The target is a DUF952 domain-containing protein from Balneolaceae.

Target sequence: MIRKLLEIDLLFTLIRKEDWKAFSESGIFEPDSLEEQGYIQCFLGSQIQEAANSFFSKENDLLLIVIDPLRLQVPIKHEKEGDQTYPNVYGSFSIDAIIDRIVLRKGKKGDFSVKVKHFD

Starting minibinder sequence: GRRTEVIPNPKTGKPIHIRVRELPTPRGRRVFVFVIPDPNMEGLTDKDIDDIADELKERIVAQ

Modelled complex:
């Protein structure tokens, strides 16, 4: 089994909890970042904790959006930003591609603690 | 699948509650998301937490 294929099975992104309602009503996932920069920044499982603490440090709660990449009809481009390479999604997509939504909450130390592990 | 696991903090002995989501993938893999917002994480480094998640994953899949 090629390890890189295992690392691409699911995509993740982060939104504020209050932002979900609009997407659930429209049926389309199109966060403001899509309009602002032309893509939706997504993450591999190993990138989520640092992304939450770096990009969302002022939030107490977040919603971790779990995406089945095989249900997307827009390009995914792996693009470098600083020390990291992120899977950026180039377009809005149906919320049918979202297979789970997981609440993240800050712990006692004031940061998010979330780990993603694969088993094959 | 969705569950909560309780393990003792290896430094303090106090119970830590870890929320676990087991997710199917399109290629048939199993992905586990461990959310660990418990206040009883005194003395634990991020590496300790990562090791706890690894151990818990192994225990769950051995069931």
């Amino acid at each position: 089994m090629i390890r890189k294929l295992l690392e691409i099975d699911l995509l993740f992104t982060l939104i504020r909890k209050e932002d979900w309602k609009a997407f659930s009503e429209s049926g389309i996932f199109e966060p403001d970042s899509l309009e602002e920069q032309g893509y939706i920044q997504c993450f591999l499982g190993s990138q989520i904790q640092e992304a939450a603490n770096s990009f969302f440090s002022k939030e107490n709660d977040l919603l971790l959006i779990v995406i089945d990449p095989l249900r997307l009809q827009v390009p995914i481009k792996h693009e470098k930003e600083g020390d990291q390479t992120y899977p950026n999604v180039y377009g809005s997509f149906s919320i049918d591609a979202i297979i789970d939504r997981i609440v993240l909450r800050k712990g006692k130390k004031g940061d998010f603690s979330v780990k993603v592990k694969h088993f094959d | 699948g969705r569950r909560t696991e309780v393990i003792p903090n290896p430094k303090t002995g106090k119970p830590i509650h870890i929320r676990v989501r087991e997710l199917p993938t399109p290629r048939g893999r199993r992905v586990f998301v461990f959310v660990i917002p418990d206040p009883n994480m005194e003395g634990l480094t991020d590496k300790d937490i990562d090791d706890i998640a690894d151990e818990l994953k192994e225990r769950i899949v051995a069931q």

All structures and binding effects described here are computational predictions, not measurements.

## Step 1: I36->L

The binder mutation I36->L is predicted to be strongly deleterious, so the starting design remains the incumbent, the best design so far. I36 lies in a loop and makes a backbone hydrogen bond with target S113. With leucine, the binder cannot be placed reliably, leaving no contacts to explain why moving a side-chain branch costs so much.

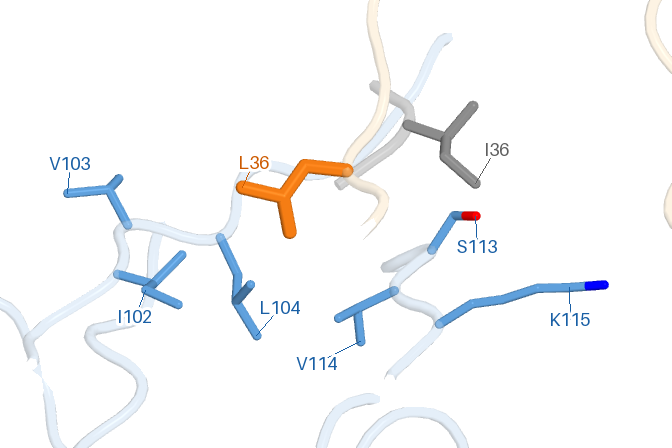
I36->L near target I102 to L104 and S113 to K115, with the old side chain gray, the new one orange and target residues blue. Throughout, dashed lines are the polar contacts of just the one model drawn; a bond that most other predictions lack is treated as absent in the text.

## Step 2: F34->L

With F34->L, predicted affinity falls sharply, and the mutation is dropped. F34, on binder strand 3, pairs with the backbone of target K115 and lies against K115 and K117. Leucine keeps the pairing but no longer packs against K115. A broad ring probably covers the hydrocarbon stems of these lysines better.

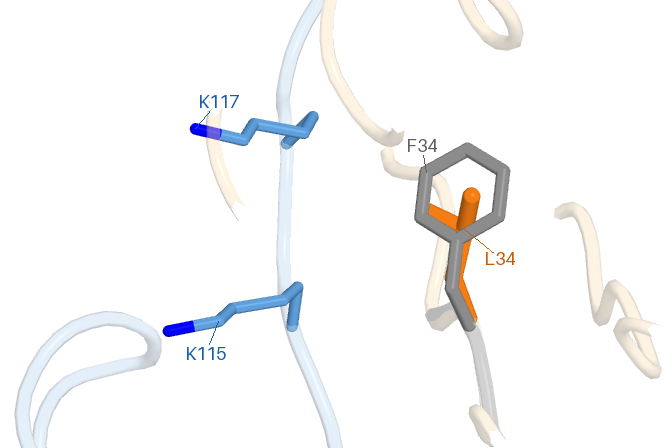
F34->L beside target K115 and K117.

## Step 3: F32->E

The predicted effect of F32->E is strongly negative, and F32 stays. This strand 3 residue pairs with the backbone of target K117, whereas the variant has no dependable bound structure. Glutamate may destabilize the pairing strand, though a backbone contact alone cannot establish the cause.

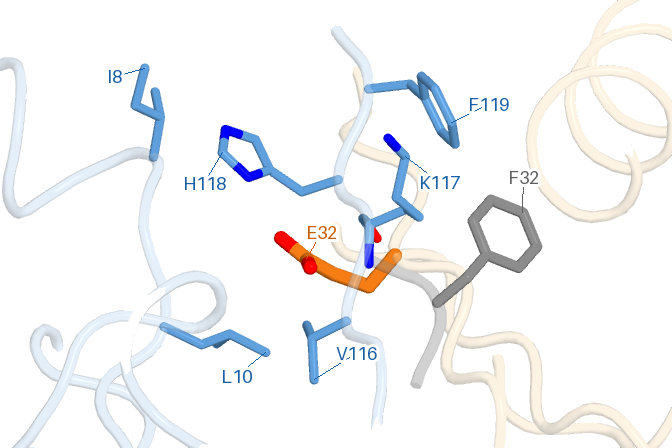
F32->E with target I8, L10 and V116 to F119.

## Step 4: L23->F

L23->F is predicted to be beneficial, and the variant becomes the incumbent. From binder strand 2, leucine touches target L10, V66 and D100. Phenylalanine keeps these contacts and reaches I99 and I102, while binder V33 gains contact with target F12. The larger ring appears to fill this mostly hydrophobic patch more completely.

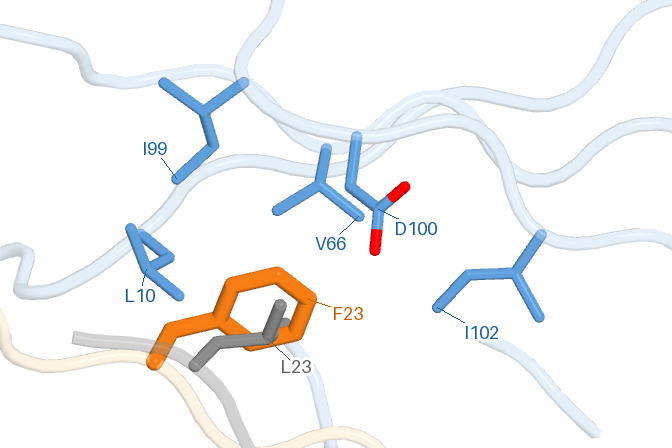
L23->F among target L10, V66, I99, D100 and I102.

## Step 5: I36->F

Predicted affinity rises with I36->F, which joins F23 in the incumbent. Phenylalanine preserves isoleucine's backbone bond to target S113 and its contact with K115, and adds packing against S113. Nearby, binder D38 gains a hydrogen bond to the backbone of target K108. Given the leucine result, shape seems to matter here more than hydrophobicity alone.

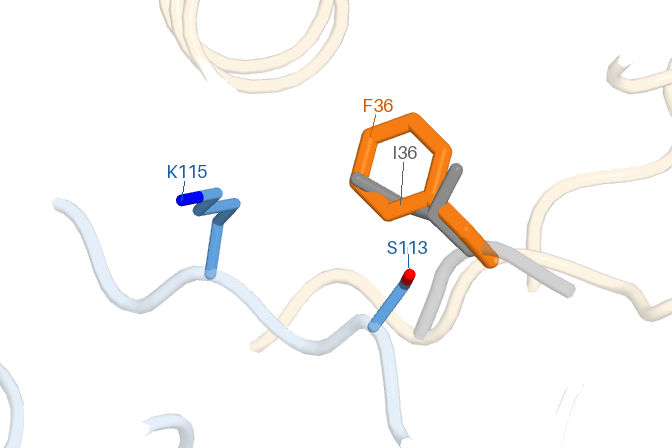
I36->F beside target S113 and K115.

## Step 6: I49->V

I49->V is predicted to be neutral, so the incumbent keeps I49. Either side chain reaches target K115 from the binder's helix, suggesting that isoleucine's extra carbon contributes little.

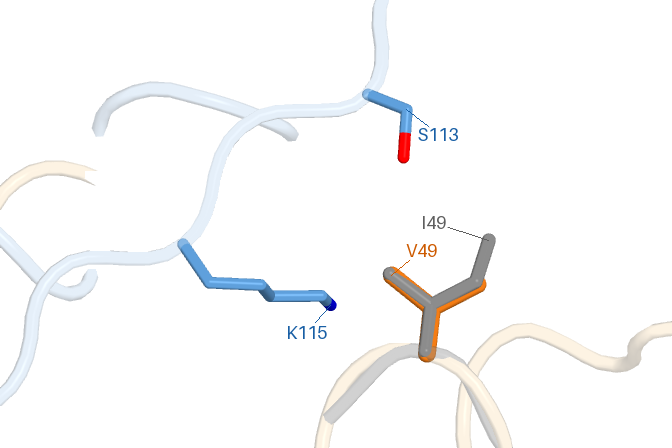
I49->V near target S113 and K115.

## Step 7: F23->L

The reversion F23->L is predicted to bind worse and is set aside. Leucine picks up target F12 but gives up I99 and I102, and binder V33 loses its own contact with F12. This agrees with step 4: the ring's reach seems useful whether position 36 holds isoleucine or phenylalanine.

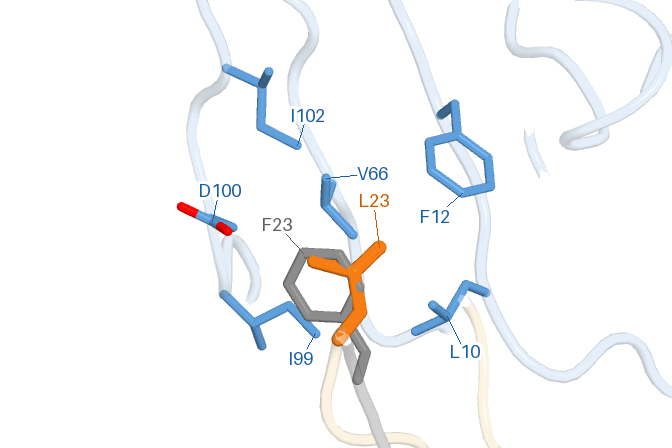
F23->L among target L10, F12, V66, I99, D100 and I102.

## Step 8: V33->I and V61->L

Together, V33->I and V61->L have a large negative predicted effect, and neither is kept. V33, on strand 3, rests against target F12, I102 and V116. In the variant the binder shifts, and I33 pairs with target K117 and touches F119 instead. Helix position 61 contacts F119 in both designs. Isoleucine may be too bulky for the original strand alignment, but the mutations' effects cannot be separated.

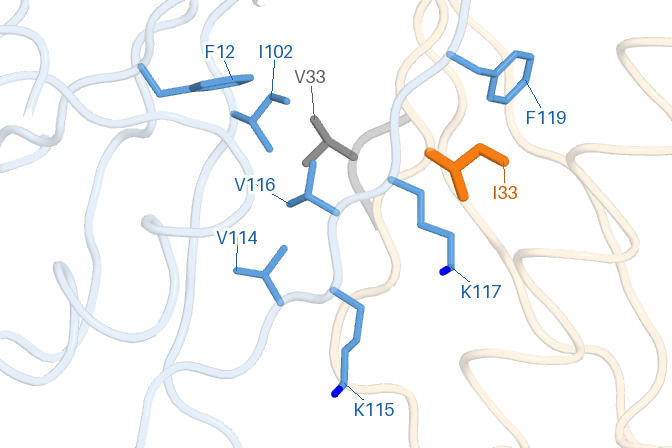
V33->I with target F12, I102, V114 to K117 and F119.

## Step 9: L44->P and D50->A

Combining L44->P with D50->A makes predicted affinity fall steeply, so the incumbent stands. Loop residue L44 only grazes target K109, while helix residue D50 contacts target K115 and forms a salt bridge with K117. Neither replacement holds a lasting contact, and the binder moves on the target. The lost charge pair, proline's constraint on the loop, or both could be responsible.

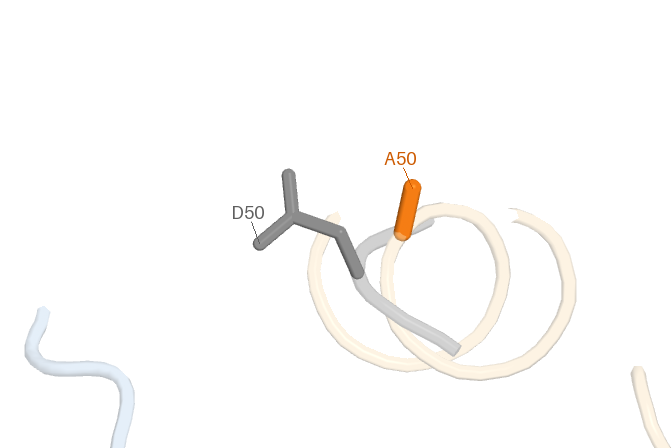
D50->A, with the old binder overlaid on the new pose and no target residue near enough to draw.

## Step 10: T25->L and D38->T

The variant with T25->L and D38->T is predicted to bind better and becomes the incumbent. On strand 2, leucine keeps threonine's contact with target L10 but lets go of D9. At loop position 38, the hydrogen bond moves from the backbone of target K108 to that of K106. Binder R29 also trades its salt bridge with target D9 for one with E7. A more hydrophobic partner for L10 or a better seated loop could explain the gain, but neither mutation is tested alone.

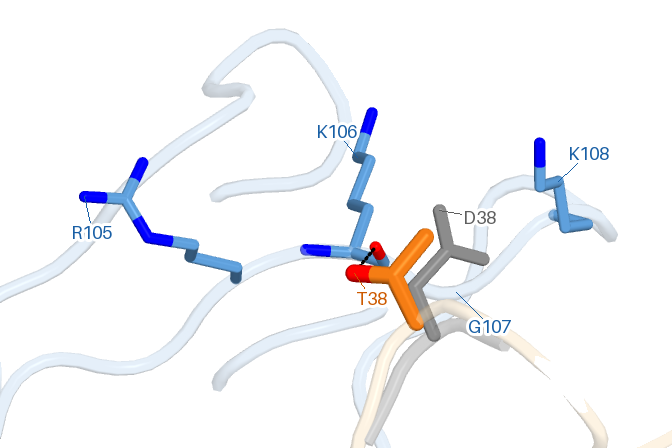
D38->T beside target R105, K106, G107 and K108.

## Step 11: D50->E

D50->E leaves predicted affinity about the same and is not adopted. The longer acid retains the salt bridge to target K117 and adds one to K115, while binder T38 loses packing against target K108. Either acid seems adequate beside these lysines.

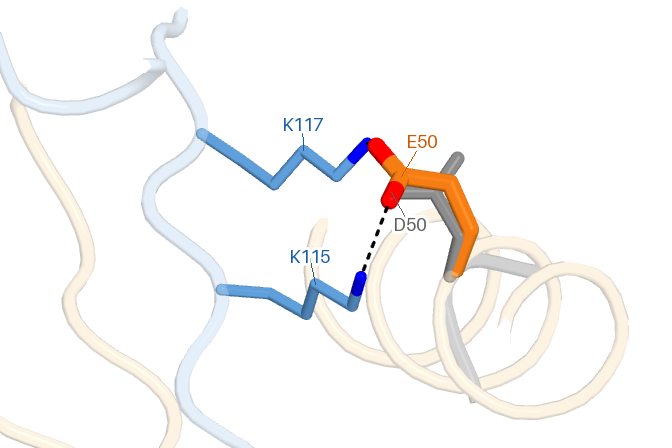
D50->E with target K115 and K117.

## Step 12: F36->I and V61->L

The pair F36->I and V61->L is predicted to be deleterious, leaving the incumbent in place. Isoleucine keeps the contacts with target S113 and K115 and adds V114, and L61 still touches target F119. However, binder T38 loses its hydrogen bond to target K106. Step 5 suggests that removing the ring contributes, although L61 may share the cost.

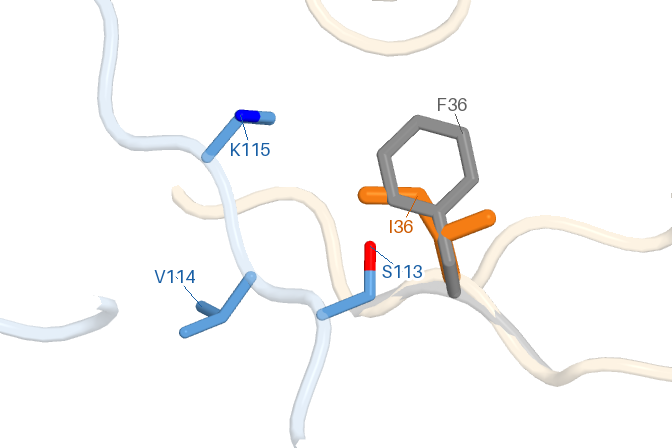
F36->I beside target S113, V114 and K115.

## Step 13: F23->Y

The predicted effect of F23->Y is neutral, and F23 is retained. Tyrosine covers the same target residues, L10, V66, I99 and D100, and adds a hydrogen bond to D100. That bond may only repay the cost of taking the hydroxyl out of water.

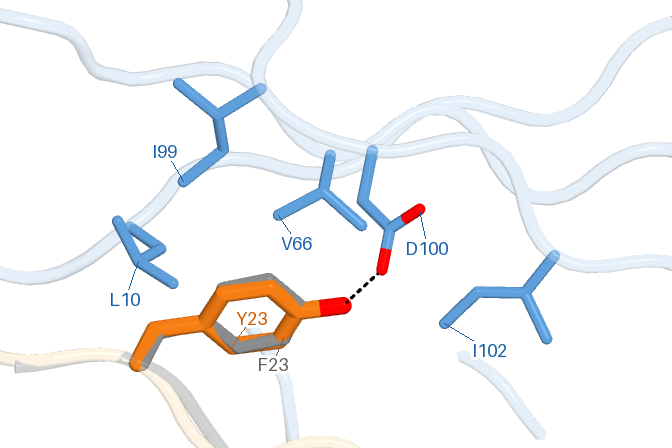
F23->Y among target L10, V66, I99, D100 and I102.

## Step 14: A53->R

With A53->R, the design is predicted to bind far worse, so alanine stays. A53 sits on the helix against target K115 and K117. Arginine still touches K115 but brings a positive charge close to K117, and binder D46 loses its bonds to target Q49 and K115. Repulsion and crowding are both plausible causes.

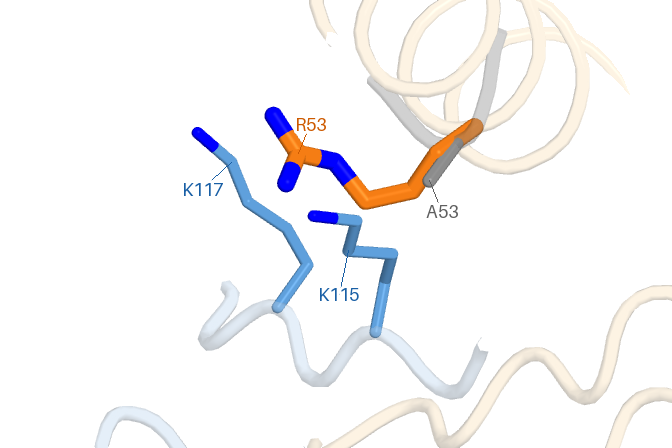
A53->R beside target K115 and K117.

## Step 15: V33->E and K57->E

V33->E with K57->E is predicted to be highly deleterious, and both are discarded. In the incumbent, V33 meets target F12, I102 and V116, while helix residue K57 touches target K117 and bonds to the backbone of H118. No reliable complex emerges for the variant. Burying a charge at position 33 is a likely penalty, but its share is unknown.

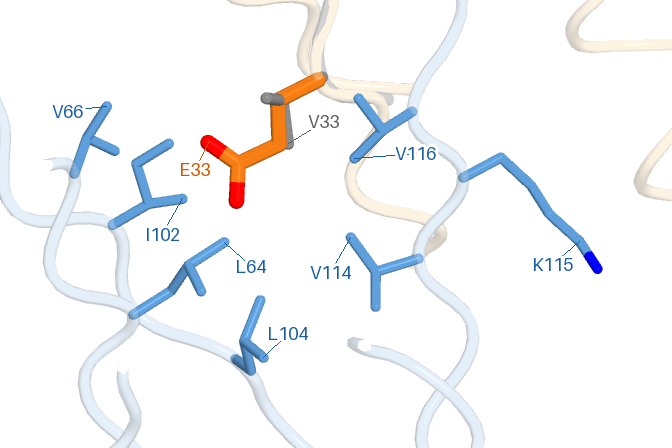
V33->E, overlaid on the earlier design's pose, with target L64, V66, I102, L104 and V114 to V116.

## Step 16: V31->T

Predicted affinity holds roughly steady with V31->T, which is not carried forward. Threonine preserves valine's packing from strand 3 against target L10 and H118 and adds a hydrogen bond to H118. Their similar branched shapes probably explain the tolerance.

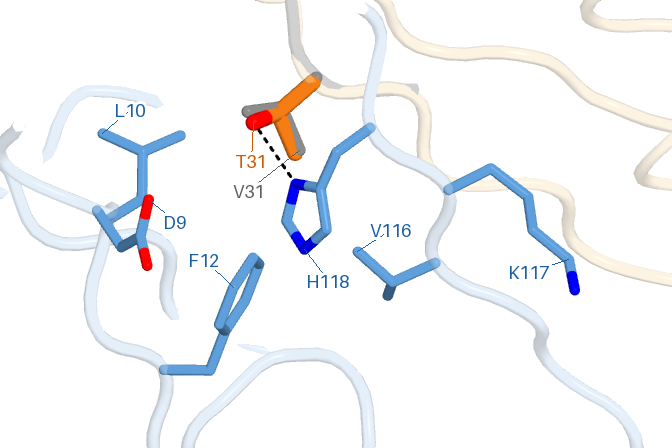
V31->T with target D9, L10, F12 and V116 to H118.

## Step 17: F34->D

F34->D has a strongly negative predicted effect, and the incumbent is unchanged. An acid might seem suited to target K115 and K117, which the ring covers, yet the variant cannot be positioned with confidence. As with leucine, the missing aromatic surface may matter, and aspartate also tends to form strands poorly.

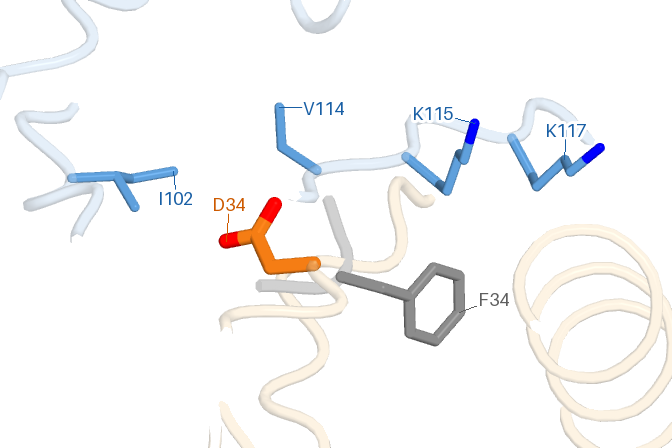
F34->D near target I102, V114, K115 and K117.

## Step 18: V35->D

Predicted affinity falls with V35->D, so valine remains at the end of strand 3. Both side chains touch target L104, but a charged group is presumably a poorer partner for leucine. Elsewhere, binder R29 loses its salt bridge to target E7.

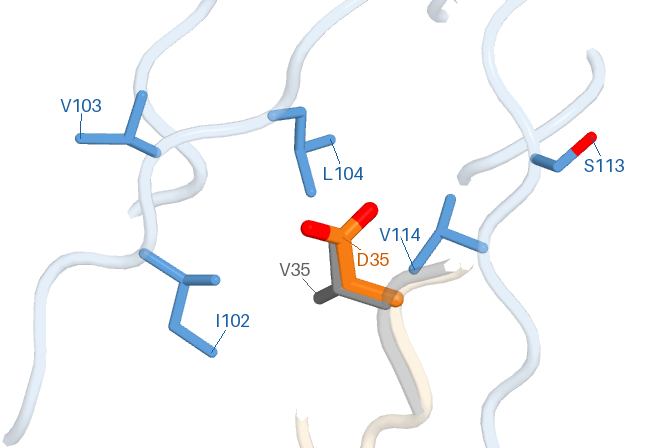
V35->D with target I102 to L104, S113 and V114.

## Step 19: F23->Y and K57->L

F23->Y combined with K57->L is predicted to be neutral, and neither is adopted. Tyrosine again bonds to target D100, while L57 loses lysine's hydrogen bond to target H118 and only brushes the surface. Since tyrosine alone is also neutral in prediction, the contacts of K57 appear dispensable here.

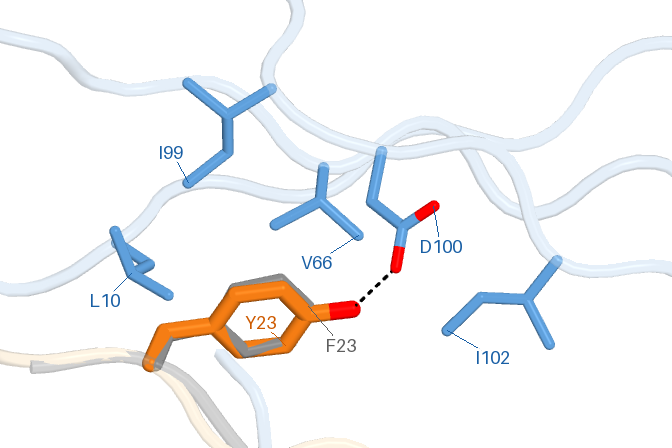
F23->Y in the double mutant, with target L10, V66, I99, D100 and I102.

## The final design and the target's preferences

The best design of the series is the incumbent from step 10, carrying L23->F, T25->L, I36->F and D38->T. It is predicted to bind far better than the start, and its interface is modelled with confidence.

Final sequence: GRRTEVIPNPKTGKPIHIRVREFPLPRGRRVFVFVFPTPNMEGLTDKDIDDIADELKERIVAQ

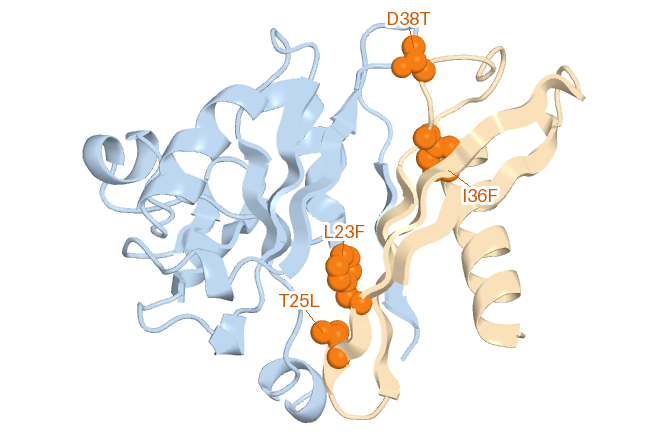
The whole final complex, with the target pale blue, the binder pale orange and side chains that differ from the start as orange spheres.

The predictions favor a binder whose residues 30 to 36 pair, backbone to backbone, along target S113 to F119. Within this stretch they favor phenylalanine at 32, 34 and 36 and valine at 35, and accept valine or threonine at 31. Valine is the safest choice at 33, although its alternatives appear only in double mutants. On the neighboring strand, position 23 does best with an aromatic ring over target L10, V66 and I99. Binder L25 and T38 are supported only as a pair.

On the helix, the predictions favor an acid at 50 and a small residue at 53, facing target K115 and K117, with some freedom at 49 and 57. They disfavor acids at binder positions 32 to 35, leucine at 34 or 36, and arginine at 53. Extra hydrogen bonds or salt bridges at positions that already fit bring no clear predicted gain.